Engineer: The target is a DUF951 domain-containing protein from Eubacteriales, and the site mixes strands and loops bearing charged, polar and greasy side chains. How does a nanobody cover such a surface while repaying each polar group for the water it loses?

The target sequence is: MDVRIDDVLTLKKKHPCGSQAWQVLRIGADFKLRCLGCGHQIMSPRSNIEKNIRKITRDGETFSPTA

The starting nanobody is: EVQLQASGGGLVQAGGSLRLSCAASGRTSRLKFMAWFRQAPGKEREFVTAIITAVGTTSYTDSVKGRFTISRDNAKNTVYLEMNSLKPEDTAVYYCATGRFGAISQAQVSENVDYWGQGTQVTVSS

Folding the sequences together gives this model.
């Protein structure tokens, strides 16, 4: 899946703060993500995150990863 | 480099309405949030509201909830602040702000502003 640094990922699951939106800070075997609701950062395996992506927003355009 | 231009300020009677605009120009593609702050004479600058540009999530300081609405036009790289039921205590210079790291809470936004606008004066008379 084509995920890039600075993408905003809308995930299917909510963070405990209530947000579903995450900014991509690093890519690789893991993604480093920043929650847009509270600023908490996580490292998570790429495959786990990719299963959970509902939408990607990049440069003002929003699209589904399965489009 | 990013430039922010705030406009729409003016003099209005209490109970009235104003609409502020903040237009961003330059290298805007990496901006993640837009926010409004205000500063009354003799007071510290305070957070008013913010919006996440990619997804439209908003936050407001308690004193403006239900009266102010932030919205965005991503095609124009512009955000708006609709101010209704204005009170004399809303009198301030209103500044727009933006940044490259996502932020929505008052604390996060205050820590992550990369660019400030010049401000536009709002005066609410009784």
């Amino acid at each position: 899946m084509d995920v890039r640094i600075d993408d905003v990922l809308t995930l299917k699951k909510k963070h405990p703060c209530g947000s579903q939106a995450w900014q991509v800070l690093r890519i690789g075997a893991d993604f480093k993500l920043r929650c847009l609701g509270c600023g908490h950062q996580i490292m998570s395996p790429r495959s786990n995150i990719e299963k959970n992506i509902r939408k990607i927003t990049r440069d003002g355009e929003t699209f589904s990863p399965t489009a | 480099e990013v430039q922010l231009q705030a406009s729409g300020g003016g003099l209005v009677q209490a109970g009235g309405s104003l609409r502020l605009s903040c237009a961003a120009s330059g290298r805007t593609s990496r901006l993640k949030f837009m926010a409004w702050f205000r500063q009354a004479p003799g007071k510290e600058r305070e957070f008013v509201t913010a919006i996440i540009t990619a997804v439209g999530t908003t936050s407001y300081t308690d004193s403006v909830k239900g009266r102010f609405t932030i919205s965005r036009d991503n095609a124009k790289n512009t955000v708006y602040l609709e101010m209704n039921s204005l009170k004399p205590e809303d009198t301030a210079v209103y500044y727009c702000a933006t940044g490259r790291f996502g932020a929505i809470s008052q604390a996060q936004v205050s820590e992550n502003v990369d660019y400030w606008g010049q401000g536009t004066q709002v005066t609410v008379s009784s």

Analyst: We can take that change by change, numbering residues sequentially along each chain rather than by an antibody scheme. All the structures and binding effects here are predictions, not measurements. The starting nanobody is our first parent sequence, and it has no reliable modelled position on the target.

Engineer: I need a binder at least as good as the parent sequence. Does the F101R variant clear that bar?

Analyst: No, it is predicted to fall short. This trades an aromatic ring in CDR3 for a flexible positive charge. Neither version docks convincingly, so contacts cannot explain the drop.

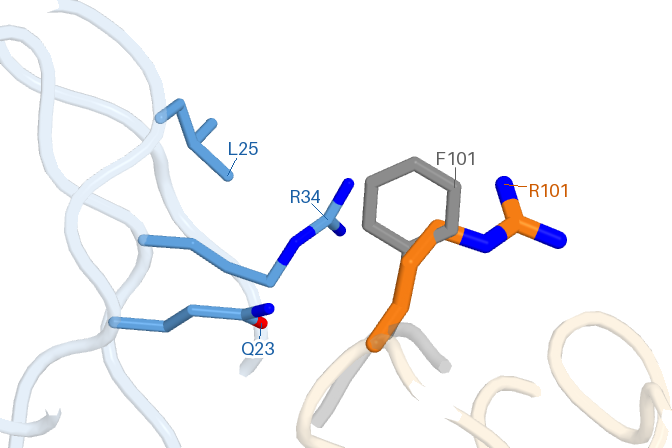
F101R is shown near target Q23, L25 and R34, with the old side chain gray, the new one orange and target residues blue. These views use one predicted model apiece and draw its polar contacts as dashes; a bond that most other predictions lack is treated as absent in the text.

Engineer: Does G102D make the nanobody bind the target better?

Analyst: No, it is predicted to bind worse. Aspartate adds charge and restricts the CDR3 backbone where glycine allows freedom. The placement stays uncertain, though, so the cause is unclear.

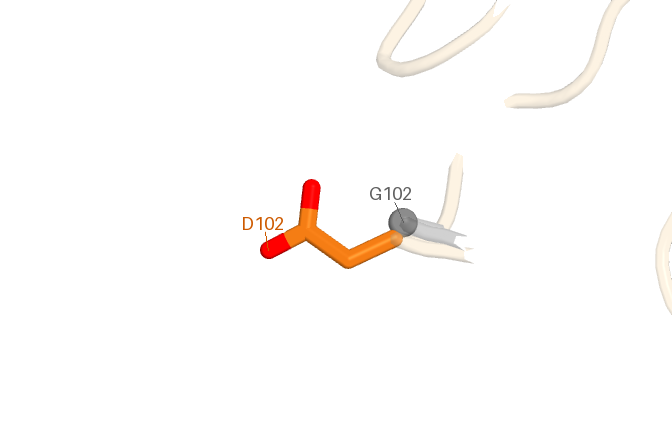
G102D is shown with the old binder laid onto the new pose, and no target residue is close enough to draw.

Engineer: Is binding better after Q108R, or not?

Analyst: Better, yes, in the prediction, and this becomes the parent sequence. With a long, positive side chain replacing the neutral amide in CDR3, the nanobody takes up a defined position. Yet R108 only grazes target C38, too little to explain the gain. Its effect may be indirect, perhaps through loop shape.

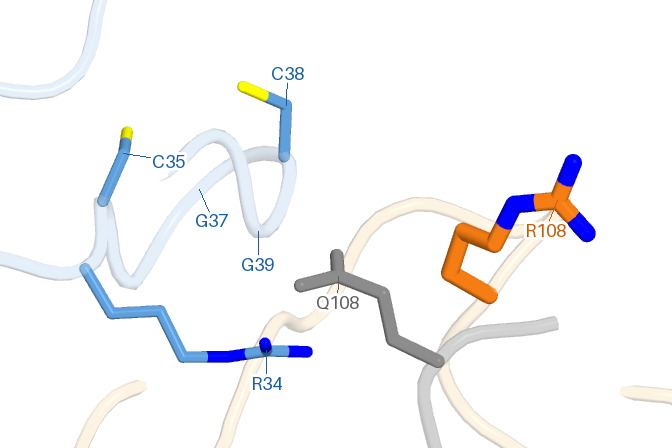
Q108R is shown with target R34, C35, G37, C38 and G39.

Engineer: Is the R30S/I104H variant worth synthesizing if my goal is tighter binding?

Analyst: No, it is expected to bind far worse. In the parent sequence, CDR1's R30 forms a salt bridge with target D6, and CDR3's I104 makes backbone-to-backbone hydrogen bonds with target L36 and G37. The variant no longer docks reliably. Serine cannot supply the charge, and histidine may disturb the backbone pairing, but their shares of the blame are unknown.

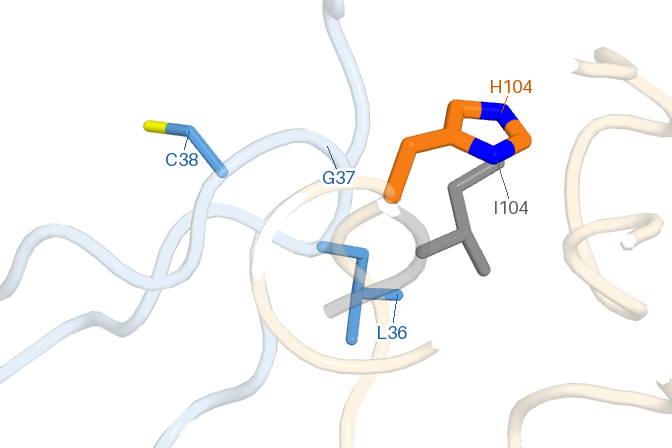
I104H is shown near target L36, G37 and C38, with the variant laid onto the earlier design's pose.

Engineer: Does the A103L variant at least match the parent sequence?

Analyst: No, it falls far short in the prediction. The methyl group of A103, in CDR3, rests against target C38, and with leucine the binding position becomes uncertain. I infer that there is little room for a larger side chain.

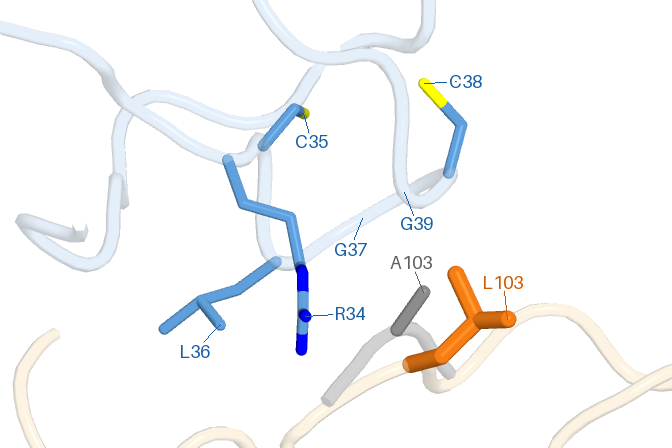
A103L is shown beside the target stretch from R34 to G39.

Engineer: Does T57E improve binding?

Analyst: Yes, predicted binding goes up greatly, and the change joins Q108R in the parent sequence. The binder's T57, in CDR2, has no lasting contact with the target. Glutamate lies against target S19 and hydrogen-bonds to it and to the backbone of Q20. Its extra reach and hydrogen-bond-accepting carboxylate plausibly give CDR2 an anchor on this polar loop.

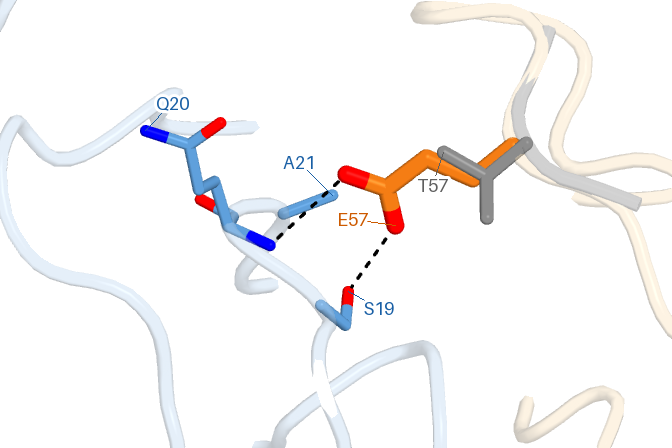
T57E is shown with target S19, Q20 and A21.

Engineer: With E57 in place, is binding better after A103L, or not?

Analyst: Not better. It is again predicted to be far worse. This time the complex stays defined, and leucine touches target C38 just as alanine does. The extra bulk finds no new partner, which fits a cramped position.

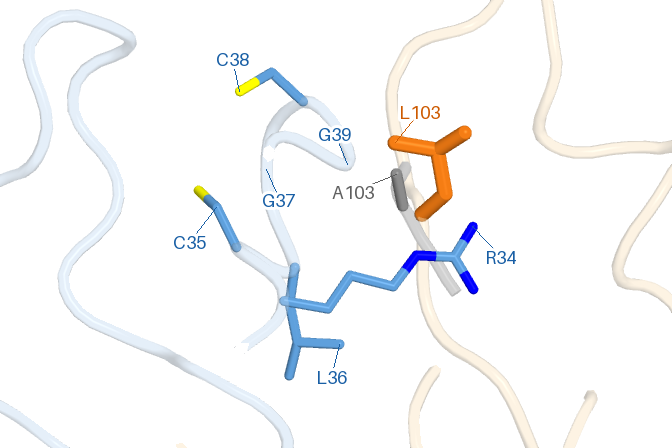
A103L is shown in the E57 background, near target L36, G37 and C38.

Engineer: Would F101N/S110E be worth making for tighter binding?

Analyst: Yes, likely worth it. Predicted binding improves, so both CDR3 changes enter the parent sequence. F101 leans on target L25, whereas N101 uses its amide to hydrogen-bond with target Q23. Position 110 makes no steady contact as either residue.

Elsewhere, binder A103 gains contact with target L36, while hydrogen bonds disappear between binder K32 and the target D6 backbone, and between the binder G102 backbone and target R34. The interface seems to resettle, and neither change can be credited alone.

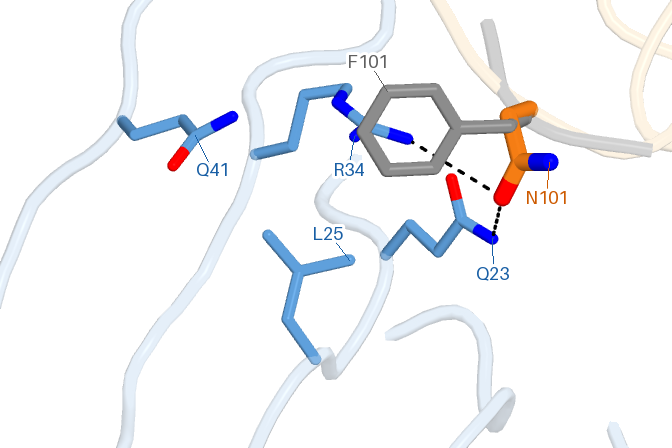
F101N is shown with target Q23, L25, R34 and Q41.

Engineer: I need to do at least as well as this parent sequence. Does N101I/R108E clear that bar?

Analyst: No, it is predicted to fall well short. Isoleucine cannot keep N101's hydrogen bond to target Q23 and merely brushes Q23 and R34. E108 trades arginine's faint touch on target C38 for a salt bridge with R34 and contact with G39. Either change could be responsible, but a new salt bridge evidently does not guarantee a better design.

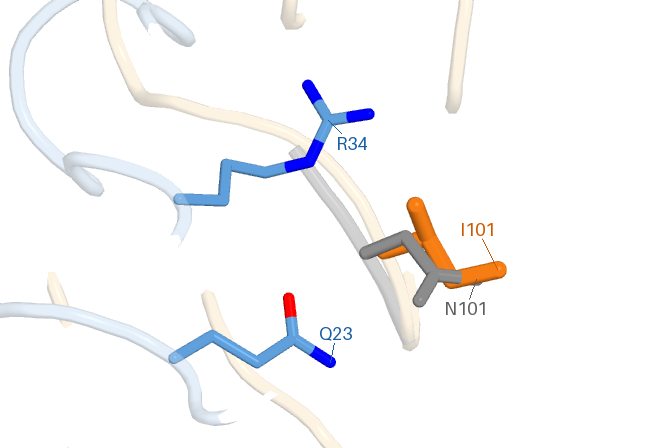
N101I is shown with target Q23 and R34.

Engineer: Does K32Y/R100L make it bind better?

Analyst: No, modelled binding is far worse. CDR1's K32 forms a salt bridge with target D6 and lies against V8 and Q23. Tyrosine keeps the latter contacts, reaches L36, and hydrogen-bonds to Q23 and the D6 backbone, but gives up the charge pairing. In CDR3, R100's backbone hydrogen bond to target Q23 is lost, and leucine finds no steady partner. Either loss could matter.

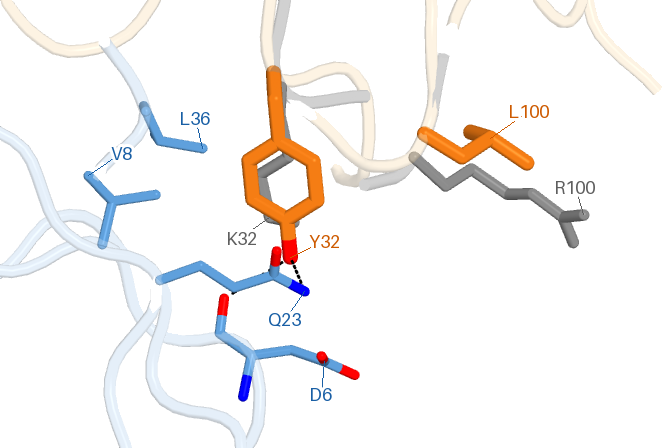
K32Y and R100L are shown with target D6, V8, Q23 and L36.

Engineer: Is binding better after T58S, or not?

Analyst: Not better; it is predicted to be about the same, and the parent sequence keeps threonine. Neither residue at this CDR2 position engages the target steadily, so removing a methyl group plausibly matters little. Binder A103 loses its contact with target L36, without evident cost.

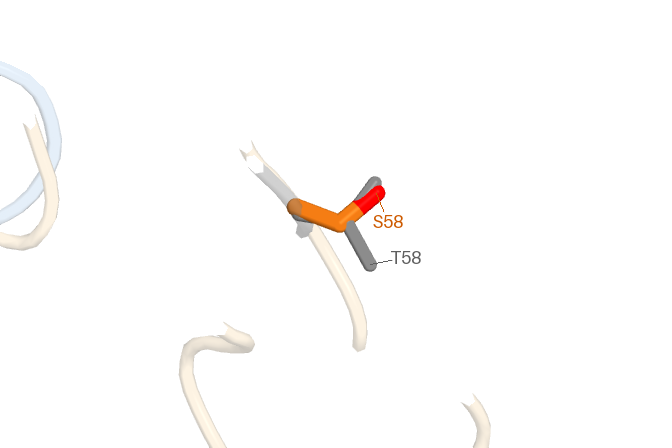
T58S is shown with no target residue near enough to draw.

Engineer: Is the G102N variant worth synthesizing for tighter binding?

Analyst: No, it is expected to bind far worse. G102 sits in light contact with target Q23, R34 and L36, and with asparagine the nanobody has no dependable placement. A side chain may crowd those neighbours, or the loop may need backbone angles that favor glycine.

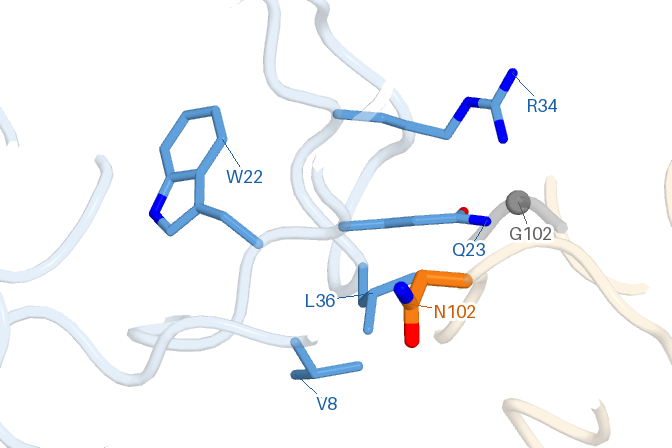
G102N is shown near target Q23, R34 and L36, with the variant laid onto the earlier design's pose.

Engineer: Does G102K match or beat the parent sequence?

Analyst: No, it falls far below it in the prediction. Glycine's close approach to the target again gives way to uncertain docking. Acidic, neutral and basic replacements all do worse here, which points to space or backbone shape more than charge.

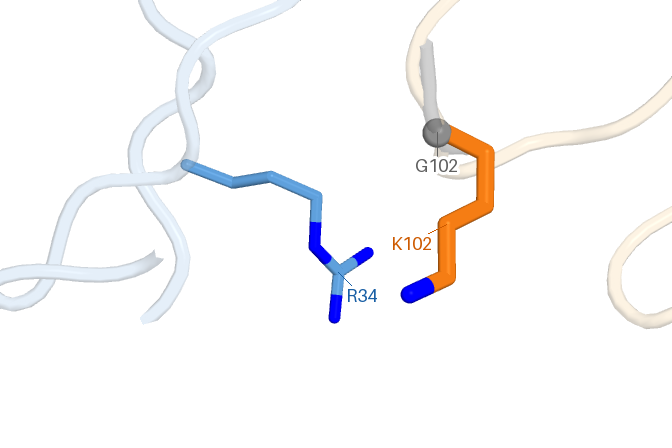
G102K is shown with target R34.

Engineer: Does A103N strengthen binding?

Analyst: No, predicted binding is worse. Asparagine keeps alanine's contacts with target L36 and C38 and adds G39, but it brings a polar amide into that space without gaining a hydrogen bond. Together with leucine's results, this suggests that the position prefers a small side chain.

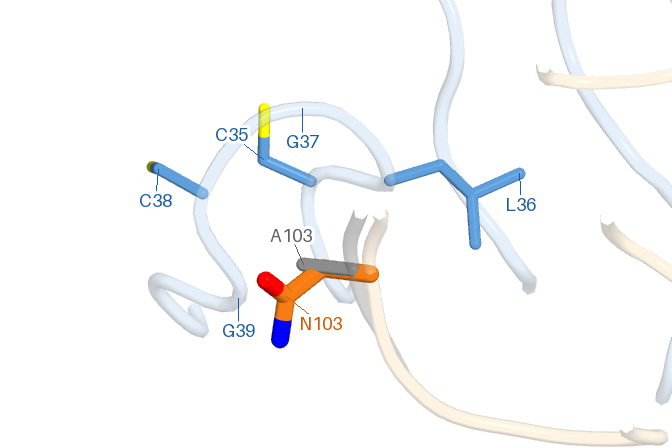
A103N is shown beside the target stretch from C35 to G39.

Engineer: Is binding better after S105A, or not?

Analyst: Not better; it is essentially unchanged in the model, so serine stays. This CDR3 residue hydrogen-bonds to target G37, backbone to backbone, and alanine does the same. The hydroxyl appears dispensable because the main chain does the work.

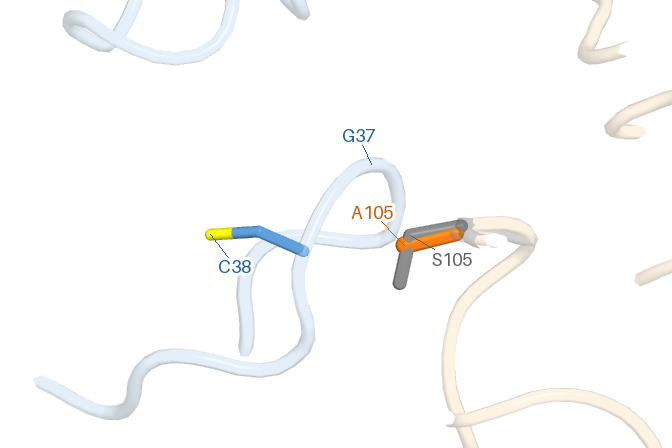
S105A is shown with target G37 and C38.

Engineer: If I want tighter binding, is I52T worth making?

Analyst: No, it is expected to bind worse. CDR2's I52 nestles against target A21 and L36, a small hydrophobic patch. Threonine is shorter and more polar, loses A21 and only skims L36, so it probably leaves that patch poorly covered.

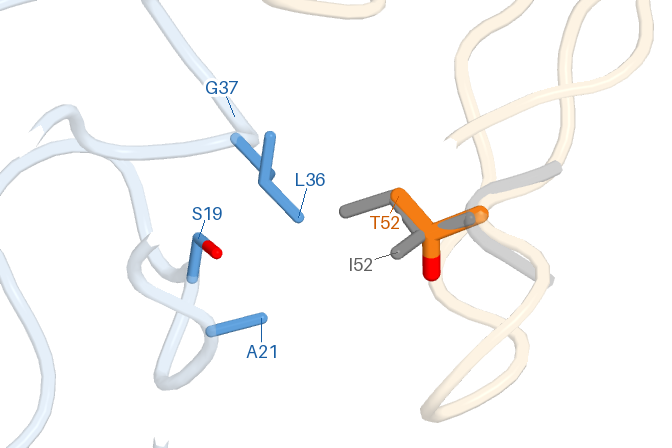
I52T is shown with target S19, A21, L36 and G37.

Engineer: I need at least the parent sequence's binding. Does I52L/E57S clear that bar?

Analyst: No, it is predicted to fall short. Leucine, branched differently from isoleucine, keeps target L36 but loses A21. Serine gives up all of E57's contacts with target S19 and Q20. That fits the earlier gain from glutamate, though the cost of leucine cannot be separated out.

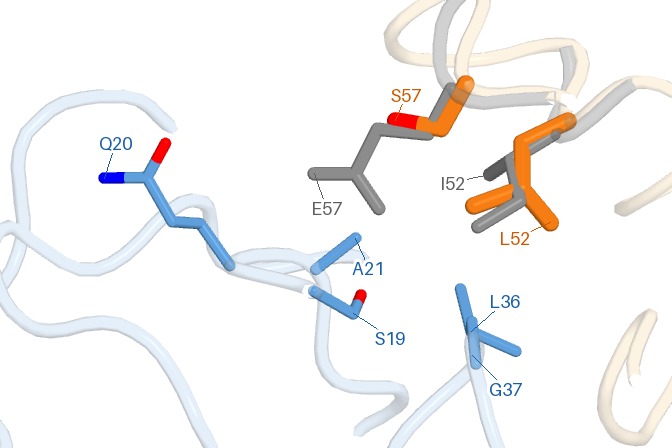
I52L and E57S are shown with target S19, Q20, A21, L36 and G37.

Engineer: Does K32Y on its own make the nanobody bind better?

Analyst: No, it is predicted to bind far worse, so this change is damaging even without R100L. Tyrosine again touches target V8, Q23 and L36, and replaces the D6 salt bridge with a hydrogen bond to that residue's backbone. Binder R30 gains packing against D6, but other contacts vanish: binder S29 with target D59, the R100 backbone with target Q23, and A103 with target L36. I infer that the ring both removes a useful charge and unsettles its neighbours.

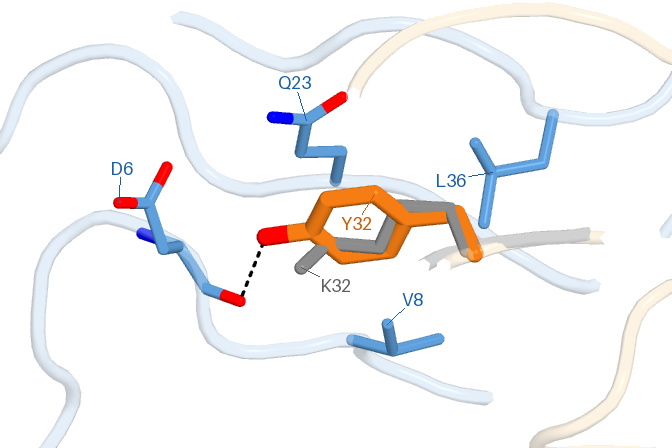
K32Y is shown with target D6, V8, Q23 and L36.

Engineer: Which design comes out best overall?

Analyst: The one carrying T57E/F101N/Q108R/S110E. It is predicted to bind far better than the start, with a confidently modelled interface.

Its sequence is: EVQLQASGGGLVQAGGSLRLSCAASGRTSRLKFMAWFRQAPGKEREFVTAIITAVGETSYTDSVKGRFTISRDNAKNTVYLEMNSLKPEDTAVYYCATGRNGAISQARVEENVDYWGQGTQVTVSS

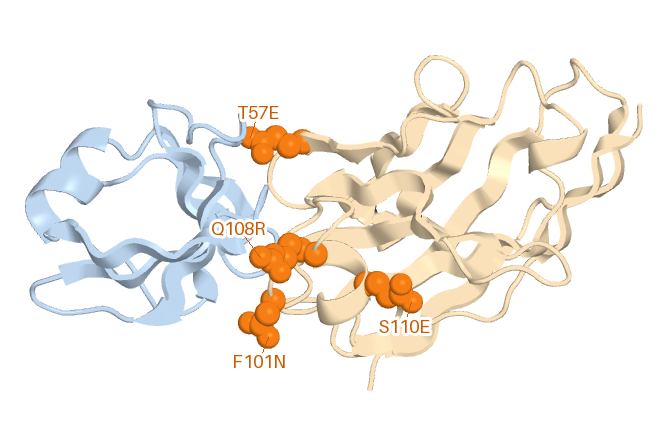
The final complex is shown with the target pale blue, the binder pale orange and the side chains that differ from the start as orange spheres.

Engineer: So what does this target want from a binder?

Analyst: The predictions favor an interface shared across the CDRs. In CDR1, keep the positive charges of R30 and K32 at target D6, with the clearer evidence for K32. Beside them, S29 rests against target D59.

In CDR2, they favor glutamate at 57, long enough to hydrogen-bond with the target's S19 and Q20 loop, and hydrophobic isoleucine at 52 over target A21 and L36. Binder A54 covers target V8 and T57, and V55 covers target T10 and A21, though neither binder position is varied here.

In CDR3, they favor a close fit. N101 and the R100 backbone hydrogen-bond to target Q23, while glycine at 102 and alanine at 103 seem to let the backbones of I104 and S105 pair with target L36 and G37. R108 is favored over glutamine for unclear reasons, E110's own contribution is unknown, and small swaps at 58 and 105 are tolerated.

Avoid side chains at 102, extra bulk at 103, tyrosine at 32, threonine at 52 and short residues at 57. Added contacts alone are a poor guide, since several variants gain them and still lose predicted binding.